Client: The target is the cAMP-binding domain of CRP or a regulatory subunit of cAMP-dependent protein kinases, from the Chryseobacterium group.

Target sequence: MIEEDCLRLHGAVSRRFTAGTLLFSGFEEVGYYFQIVSGLITFTLTDAHRHNRICTISGRGEANYSILTDFPPLLDAIALTECSVLIMPKENFLFMVASEKGMMMHILKYLSEQLYNCMETNRIEFNKSPSDKIIELLHFLKFEETDQELFSLEIDLNLDQIAMMSGLNTEICIATIEKMEKDDSIKIRNGRIYF

Starting nanobody, numbered sequentially: DVQLVESGGGSVQAGGSLRLSCAASGRDLDDYVIAWFRQAPGKEREFVVAIEWYVGMKSYADSVKGRFTISVDNAKDTVYLQMNSLKPEDTAVYYCAAGEVDDDGNVEYDYWGLGTQVTVSS

Predicted starting complex, target first:
Amino acid sequence: MIEEDCLRLHGAVSRRFTAGTLLFSGFEEVGYYFQIVSGLITFTLTDAHRHNRICTISGRGEANYSILTDFPPLLDAIALTECSVLIMPKENFLFMVASEKGMMMHILKYLSEQLYNCMETNRIEFNKSPSDKIIELLHFLKFEETDQELFSLEIDLNLDQIAMMSGLNTEICIATIEKMEKDDSIKIRNGRIYF
Amino acid sequence: DVQLVESGGGSVQAGGSLRLSCAASGRDLDDYVIAWFRQAPGKEREFVVAIEWYVGMKSYADSVKGRFTISVDNAKDTVYLQMNSLKPEDTAVYYCAAGEVDDDGNVEYDYWGLGTQVTVSS
């Protein structure tokens, strides 16, 4: 969160995006910094089979600080709502960071807090039960299906894939799936899982 | 006023590459988007790619994404279109166009070049 007047002083301009607008694609070079003034932007993973996964939703004051790296973005940036941003060339942003007193420390502090939050999220995920991890995967796979009735989706993954995607070893995954069938969280028909 | 001059067109075999140039002259280009359009015989003119001069935001038509790359040389006021992995369906007259961008990202392309022919043989 950089003060908006400071961004404008360094050449930032206003831009609006309608909902659904693709700002940039993953793995494509991005040569600009933006900071959200209003609205929501999603950072989304899209695979070749059209399975979309929203990884983060960013709002007011959030920005693409990954531009401080030499790496391209990893995710698609898509306006979820109508958005307003302040946008500026990468060169202007880097100059501002180097020349404004205290700006570098401000960004370091912000990024350090984001790292701490990421570690806290991982600590919470580590404490989830095996069944919770599998249920979250199954909900993720079913989220965009038109039919949401119980057991309407055949899970097109084998046990090794489910274990890998849930962060479980295969033996724990098998035992957990057996428990989940027993408690009616899933159904198994002809060796196939339904959710 | 903005004046646009295209160059670099020609003939190439399928799978080949060409680099088009659009030299822009006029005053401050910072508020402008520079775009390439193309028109194949018997078809309507279609959008290919654009770049906002100031921030460098790019947009590509789906048919060229991954094969075409747009870039700017500020020192020469020139936009380049690198076209790789060319296909016969890329055969067209390519036009450089320019227009001011508003806060909503809308562009009315008021300035056009005369076009340069690109021919891709099978």
């Amino acid at each position: 969160m950089i003060e908006e007047d400071c961004l404008r002083l360094h050449g930032a301009v206003s831009r609006r995006f309608t909902a659904g607008t693709l700002l940039f694609s993953g793995f494509e070079e991005v040569g600009y910094y933006f900071q959200i003034v209003s609205g929501l932007i999603t950072f989304t993973l899209t695979d070749a089979h059209r399975h979309n996964r929203i990884c983060t939703i960013s709002g007011r004051g959030e920005a693409n600080y990954s531009i401080l790296t030499d790496f391209p973005p990893l995710l698609d940036a898509i306006a979820l709502t109508e958005c307003s941003v302040l946008i500026m060339p990468k060169e202007n942003f880097l100059f501002m960071v180097a020349s404004e007193k205290g700006m570098m420390m401000h960004i370091l502090k912000y990024l350090s807090e984001q790292l701490y939050n990421c570690m806290e999220t991982n600590r919470i995920e580590f404490n989830k039960s095996p069944s919770d991890k599998i249920i979250e995967l199954l909900h993720f796979l079913k989220f965009e299906e038109t039919d949401q009735e119980l057991f309407s989706l055949e899970i097109d993954l084998n046990l090794d894939q489910i274990a890998m995607m849930s962060g479980l070893n295969t033996e724990i995954c098998i035992a957990t799936i057996e428990k989940m069938e027993k408690d009616d969280s899933i159904k198994i028909r002809n060796g196939r899982i339904y959710f | 006023d903005v004046q646009l001059v295209e160059s670099g067109g020609g003939s190439v075999q399928a799978g080949g590459s060409l680099r088009l140039s659009c030299a822009a002259s006029g005053r401050d280009l910072d508020d402008y988007v520079i775009a390439w359009f193309r028109q194949a015989p018997g078809k309507e003119r279609e959008f290919v790619v654009a770049i906002e001069w100031y921030v460098g935001m790019k947009s590509y038509a789906d048919s060229v994404k991954g094969r075409f790359t747009i870039s700017v040389d500020n020192a020469k006021d020139t936009v380049y279109l690198q076209m790789n992995s060319l296909k016969p369906e890329d055969t067209a007259v390519y036009y450089c166009a320019a227009g001011e961008v508003d806060d909503d990202g809308n562009v009315e392309y008021d300035y056009w070049g005369l076009g340069t022919q690109v021919t891709v043989s099978s």

All structures and binding effects here are computed, not measured.

What does Y54F do to the nanobody?

Consultant: It is predicted to bind far worse. In CDR2, Y54 lies against the target's G11 and P89 and hydrogen-bonds to N92 and the G11 backbone. Phenylalanine leaves no reliable pose, which suggests that the missing hydroxyl matters.

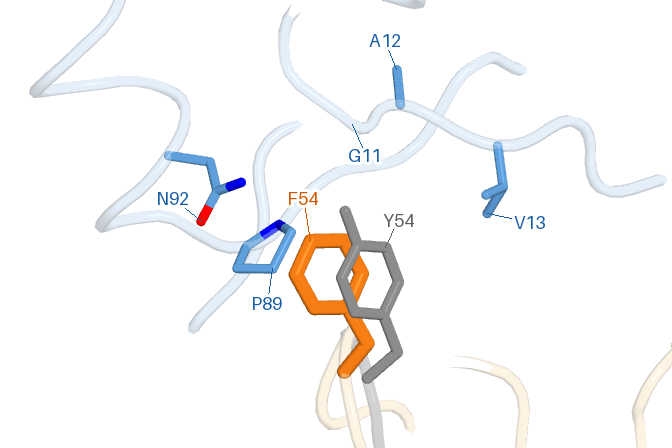
Y54F near the target's G11, P89 and N92, with the old side chain gray, the new one orange and target residues blue. Each close-up shows one of several predicted models, with close polar atoms joined by dashes; the description keeps to bonds found in a majority of the models.

Client: What about V101D+G105S in CDR3?

Consultant: Predicted binding is about the same. V101 only grazes the target's R15, whereas D101 forms a salt bridge with it, and S105 stays peripheral, as glycine was. The binder's D104 loses its bridge to target R16, so gain and loss may cancel.

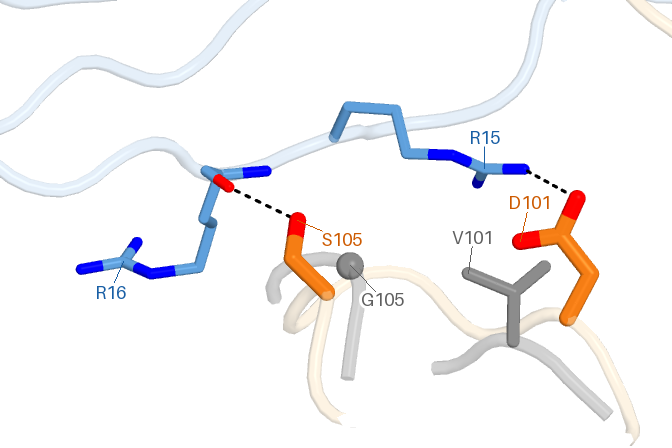
V101D+G105S beside the target's R15 and R16.

Client: And Y54L?

Consultant: This variant is predicted to bind much worse, with no dependable pose. Leucine has neither the ring that rests on the target's G11 and P89 nor a group that can hydrogen-bond to N92.

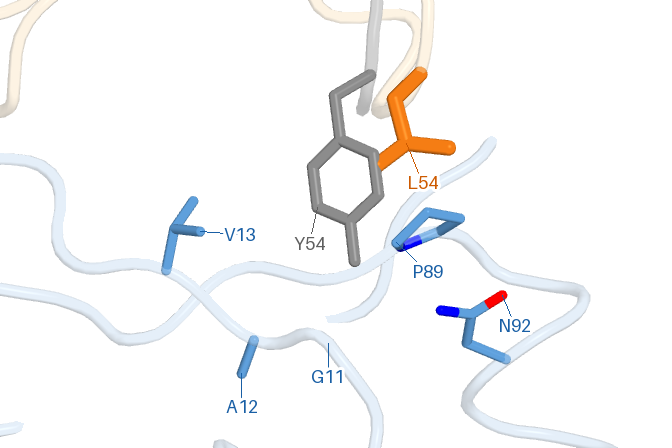
Y54L with the target's G11, P89 and N92.

Client: How does V55A fare?

Consultant: Far worse binding is predicted. V55, in CDR2, nestles against the target's I87 and M88. Alanine is probably too small to cover that hydrophobic patch, and no convincing pose emerges.

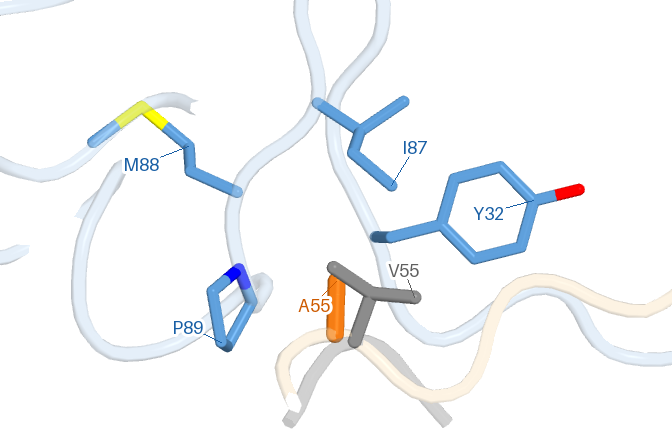
V55A near the target's I87 and M88.

Client: What happens with M57L+V107S?

Consultant: The pair is predicted to bind better and becomes the running best. In CDR2, L57 keeps methionine's contacts with the target's F17 and Y32 and adds I87, so a branched hydrophobe may fit more snugly. Position 107 makes no lasting target contact either way, but the replacements come together, so neither can take sole credit.

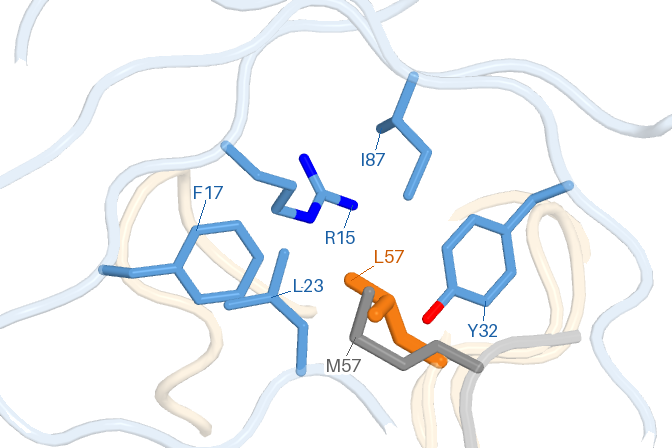
M57L among the target's F17, Y32 and I87.

Client: Then L57K?

Consultant: It is predicted to bind far worse than the running best. Lysine still touches the target's F17 and Y32 but trades I87 for L23. A charge among these nonpolar side chains is probably costly, despite a new hydrogen bond from binder K65 to target S25.

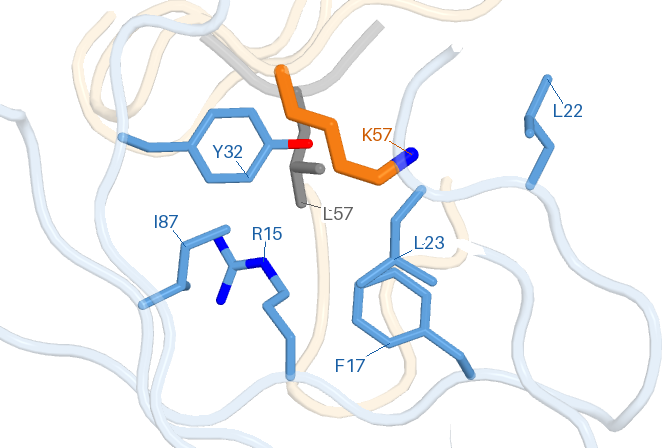
L57K with the target's F17, L23, Y32 and I87.

Client: What does V55L do?

Consultant: The variant is predicted to bind worse. Leucine meets the target's I87 and M88 just as valine does, but the binder's Y54 loses touch with target V13. The extra bulk may nudge that neighbor, and with alanine's result this suggests a site sized for valine.

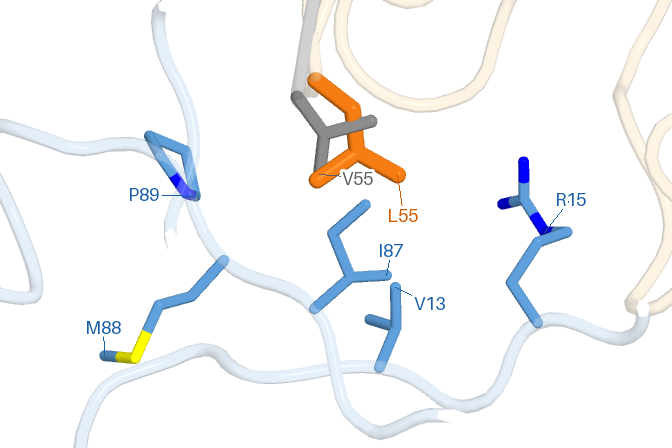
V55L beside the target's V13, I87 and M88.

Client: And Y54F, now on the running best?

Consultant: Again it is predicted to bind far worse. There is a pose this time, but F54 retains only the target's P89, giving up the G11 and N92 hydrogen bonds and the packing on G11 and V13. The hydroxyl seems to hold the ring in place.

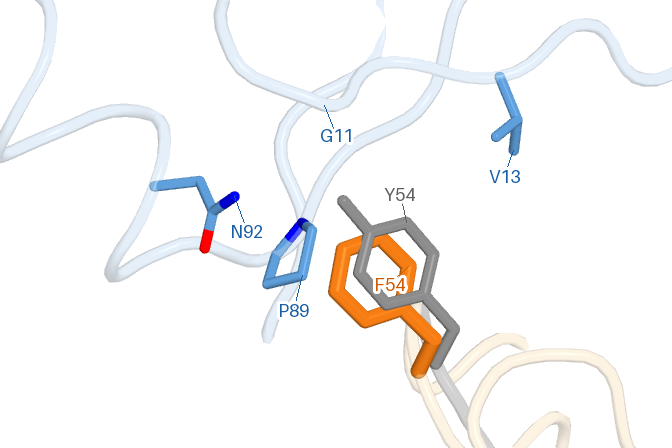
Y54F with the target's G11, V13, P89 and N92.

Client: What about E52Q?

Consultant: Binding is predicted to be much worse. E52, in CDR2, forms a salt bridge with the target's R15. Glutamine is similar in size but neutral and yields no trustworthy pose, which points to the charge as important.

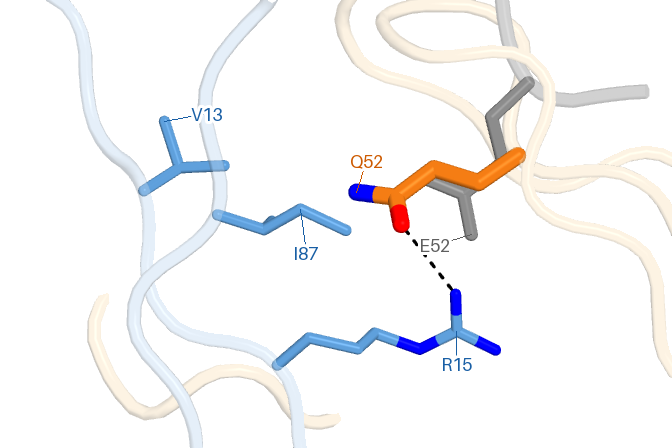
E52Q near the target's R15.

Client: And E52D?

Consultant: That variant is predicted to bind worse. Aspartate keeps the bridge to target R15, but the pose shifts, perhaps to accommodate its shorter reach. Some new packing appears, while binder Y54 loses its bond to target N92, and binder D103 and D104 lose theirs to target R16.

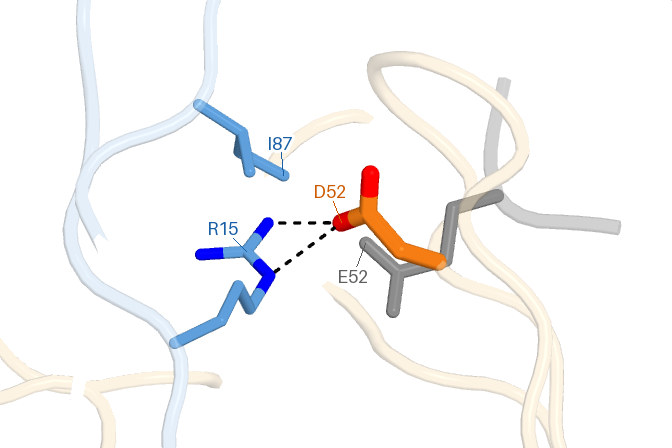
E52D beside the target's R15 and I87.

Client: What comes of E52D+Y54F?

Consultant: Together they are predicted to bind far worse, and no reliable pose remains. Each is unfavorable alone, and shortening the acid that reaches target R15 evidently does not offset losing the hydroxyl near G11 and N92.

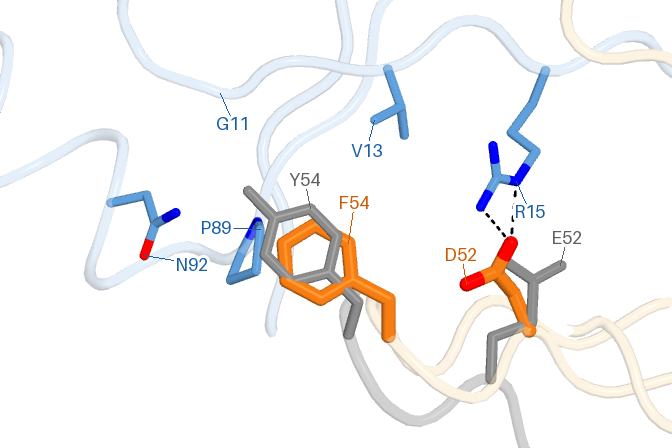
E52D+Y54F with the target's G11, R15 and N92.

Client: How about D103E in CDR3?

Consultant: It is predicted to bind better and takes over as the running best. D103 holds the target's R16 through a backbone-to-backbone hydrogen bond. Glutamate keeps that, adds a salt bridge to R16 and lies along S14, R15 and R16, probably thanks to its greater length. Binder D104 also gains a backbone hydrogen bond to target R15.

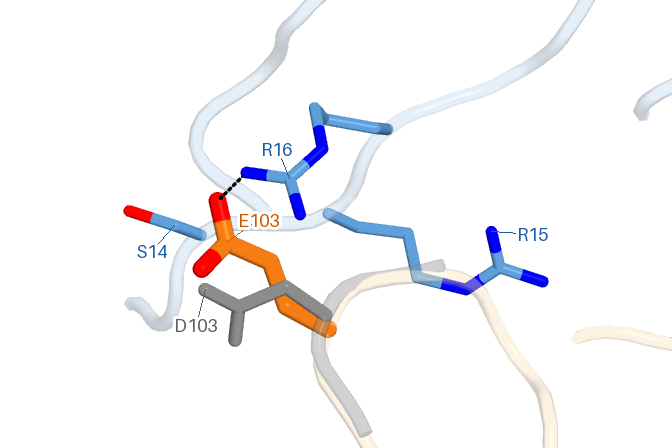
D103E along the target's S14, R15 and R16.

Client: What does G56Y do?

Consultant: Predicted binding is essentially unchanged. G56, in CDR2, only brushes the target's Y32, while tyrosine rests on G31 and hydrogen-bonds to E91. The contacts do not explain why this brings no gain, and the running best keeps glycine.

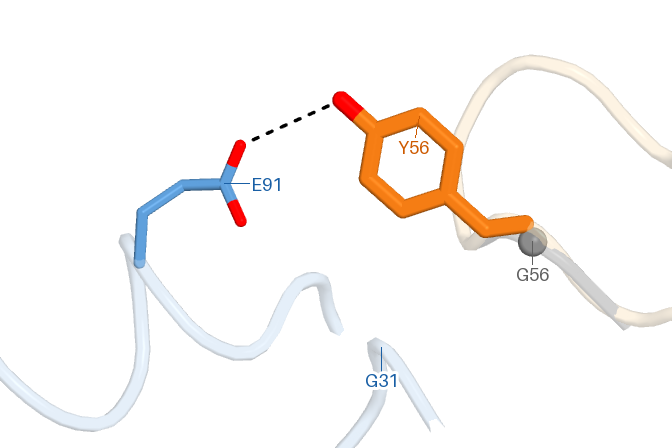
G56Y with the target's G31 and E91.

Client: And D104G?

Consultant: This one is predicted to bind worse. The binder loses D104's salt bridge to target R16 and its backbone bond to R15, and neighboring E103 loses its own bridge to R16. The aspartate may both pair with the arginine and steady the loop.

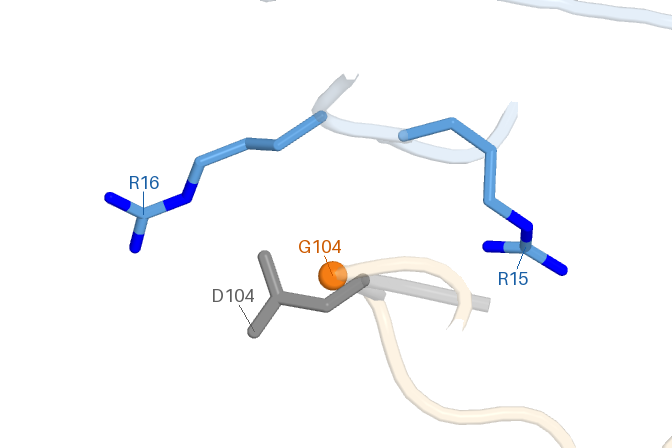
D104G beside the target's R15 and R16.

Client: What about G105R?

Consultant: The variant is predicted to bind better, making it the running best. Glycine hardly reaches the target's R15, whereas arginine lies against R15 and F17. Binder E52 and V101 also settle against R15, though E103 and D104 lose contacts with it. The long side chain's packing plausibly outweighs having like charges nearby.

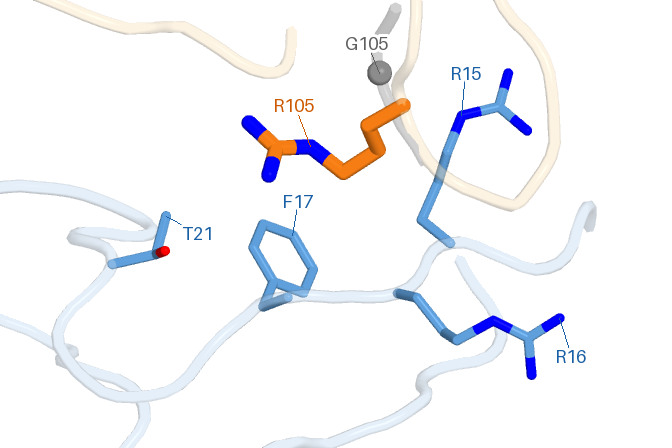
G105R near the target's R15 and F17.

Client: How does Y54W fare?

Consultant: It is predicted to bind worse. Tryptophan preserves the hydrogen bond to the target's G11 backbone but merely touches N92 and no longer meets V13. Binder K58 also loses a salt bridge to target E28. The larger ring appears to replace tyrosine only in part.

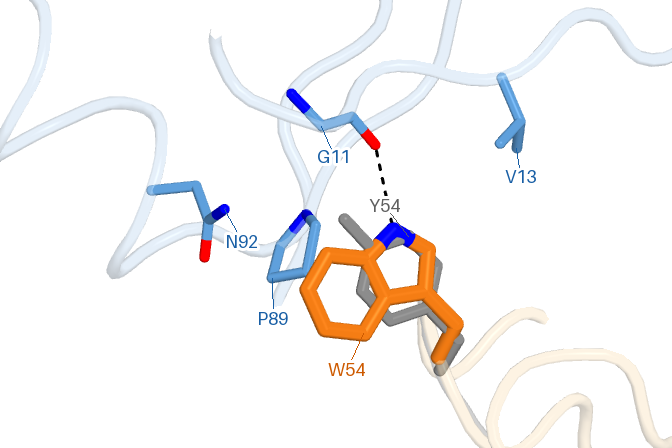
Y54W with the target's G11, V13, P89 and N92.

Client: And D104E+R105W?

Consultant: Far worse binding is predicted. E104 touches the target's R16 without aspartate's salt bridge, W105 gives up arginine's packing on R15 and F17, and binder E103 loses its bridge to R16. Either replacement, or both, could be responsible.

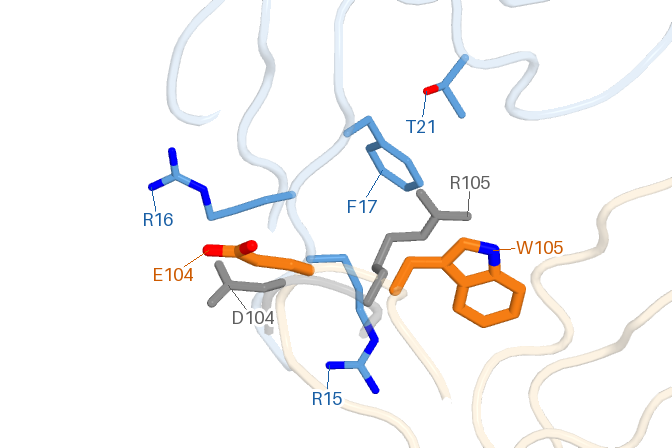
D104E+R105W near the target's R15, R16 and F17.

Client: Which design comes out best overall?

Consultant: The one carrying M57L+D103E+G105R+V107S, which is predicted to bind far better than the start, with a confidently modelled interface.

Its sequence: DVQLVESGGGSVQAGGSLRLSCAASGRDLDDYVIAWFRQAPGKEREFVVAIEWYVGLKSYADSVKGRFTISVDNAKDTVYLQMNSLKPEDTAVYYCAAGEVDEDRNSEYDYWGLGTQVTVSS

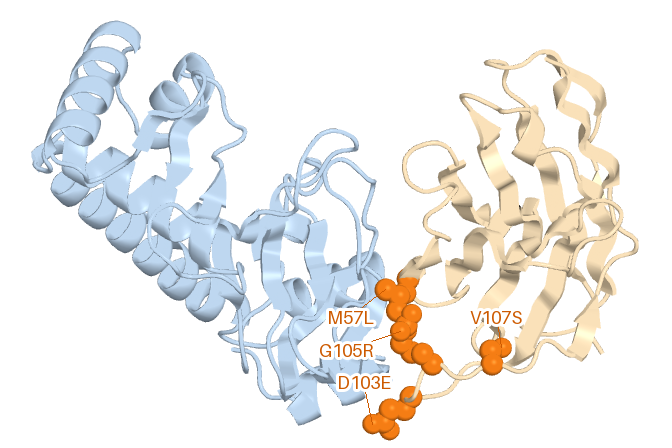
The final complex, target pale blue and binder pale orange, with side chains that differ from the start as orange spheres.

Client: So what does this target want from a binder?

Consultant: In CDR2, the predictions favor glutamate at 52, with the charge and reach for the target's R15, and tyrosine at 54, bonding to G11 and N92. They favor valine at 55 against target I87 and M88, and an uncharged hydrophobe such as leucine at 57 against F17 and Y32.

In CDR3, they favor glutamate at 103 and aspartate at 104, both paired with target R16, and arginine at 105 across R15 and F17. Binder K58 and framework Y60 add polar contacts with target E28, though neither is varied here.

They argue against neutralizing or shortening E52, swapping Y54 for phenylalanine, leucine or tryptophan, resizing V55, placing lysine at 57, stripping the side chain from 104, or combining D104E+R105W. Added contacts alone, as at 56, need not improve predicted binding.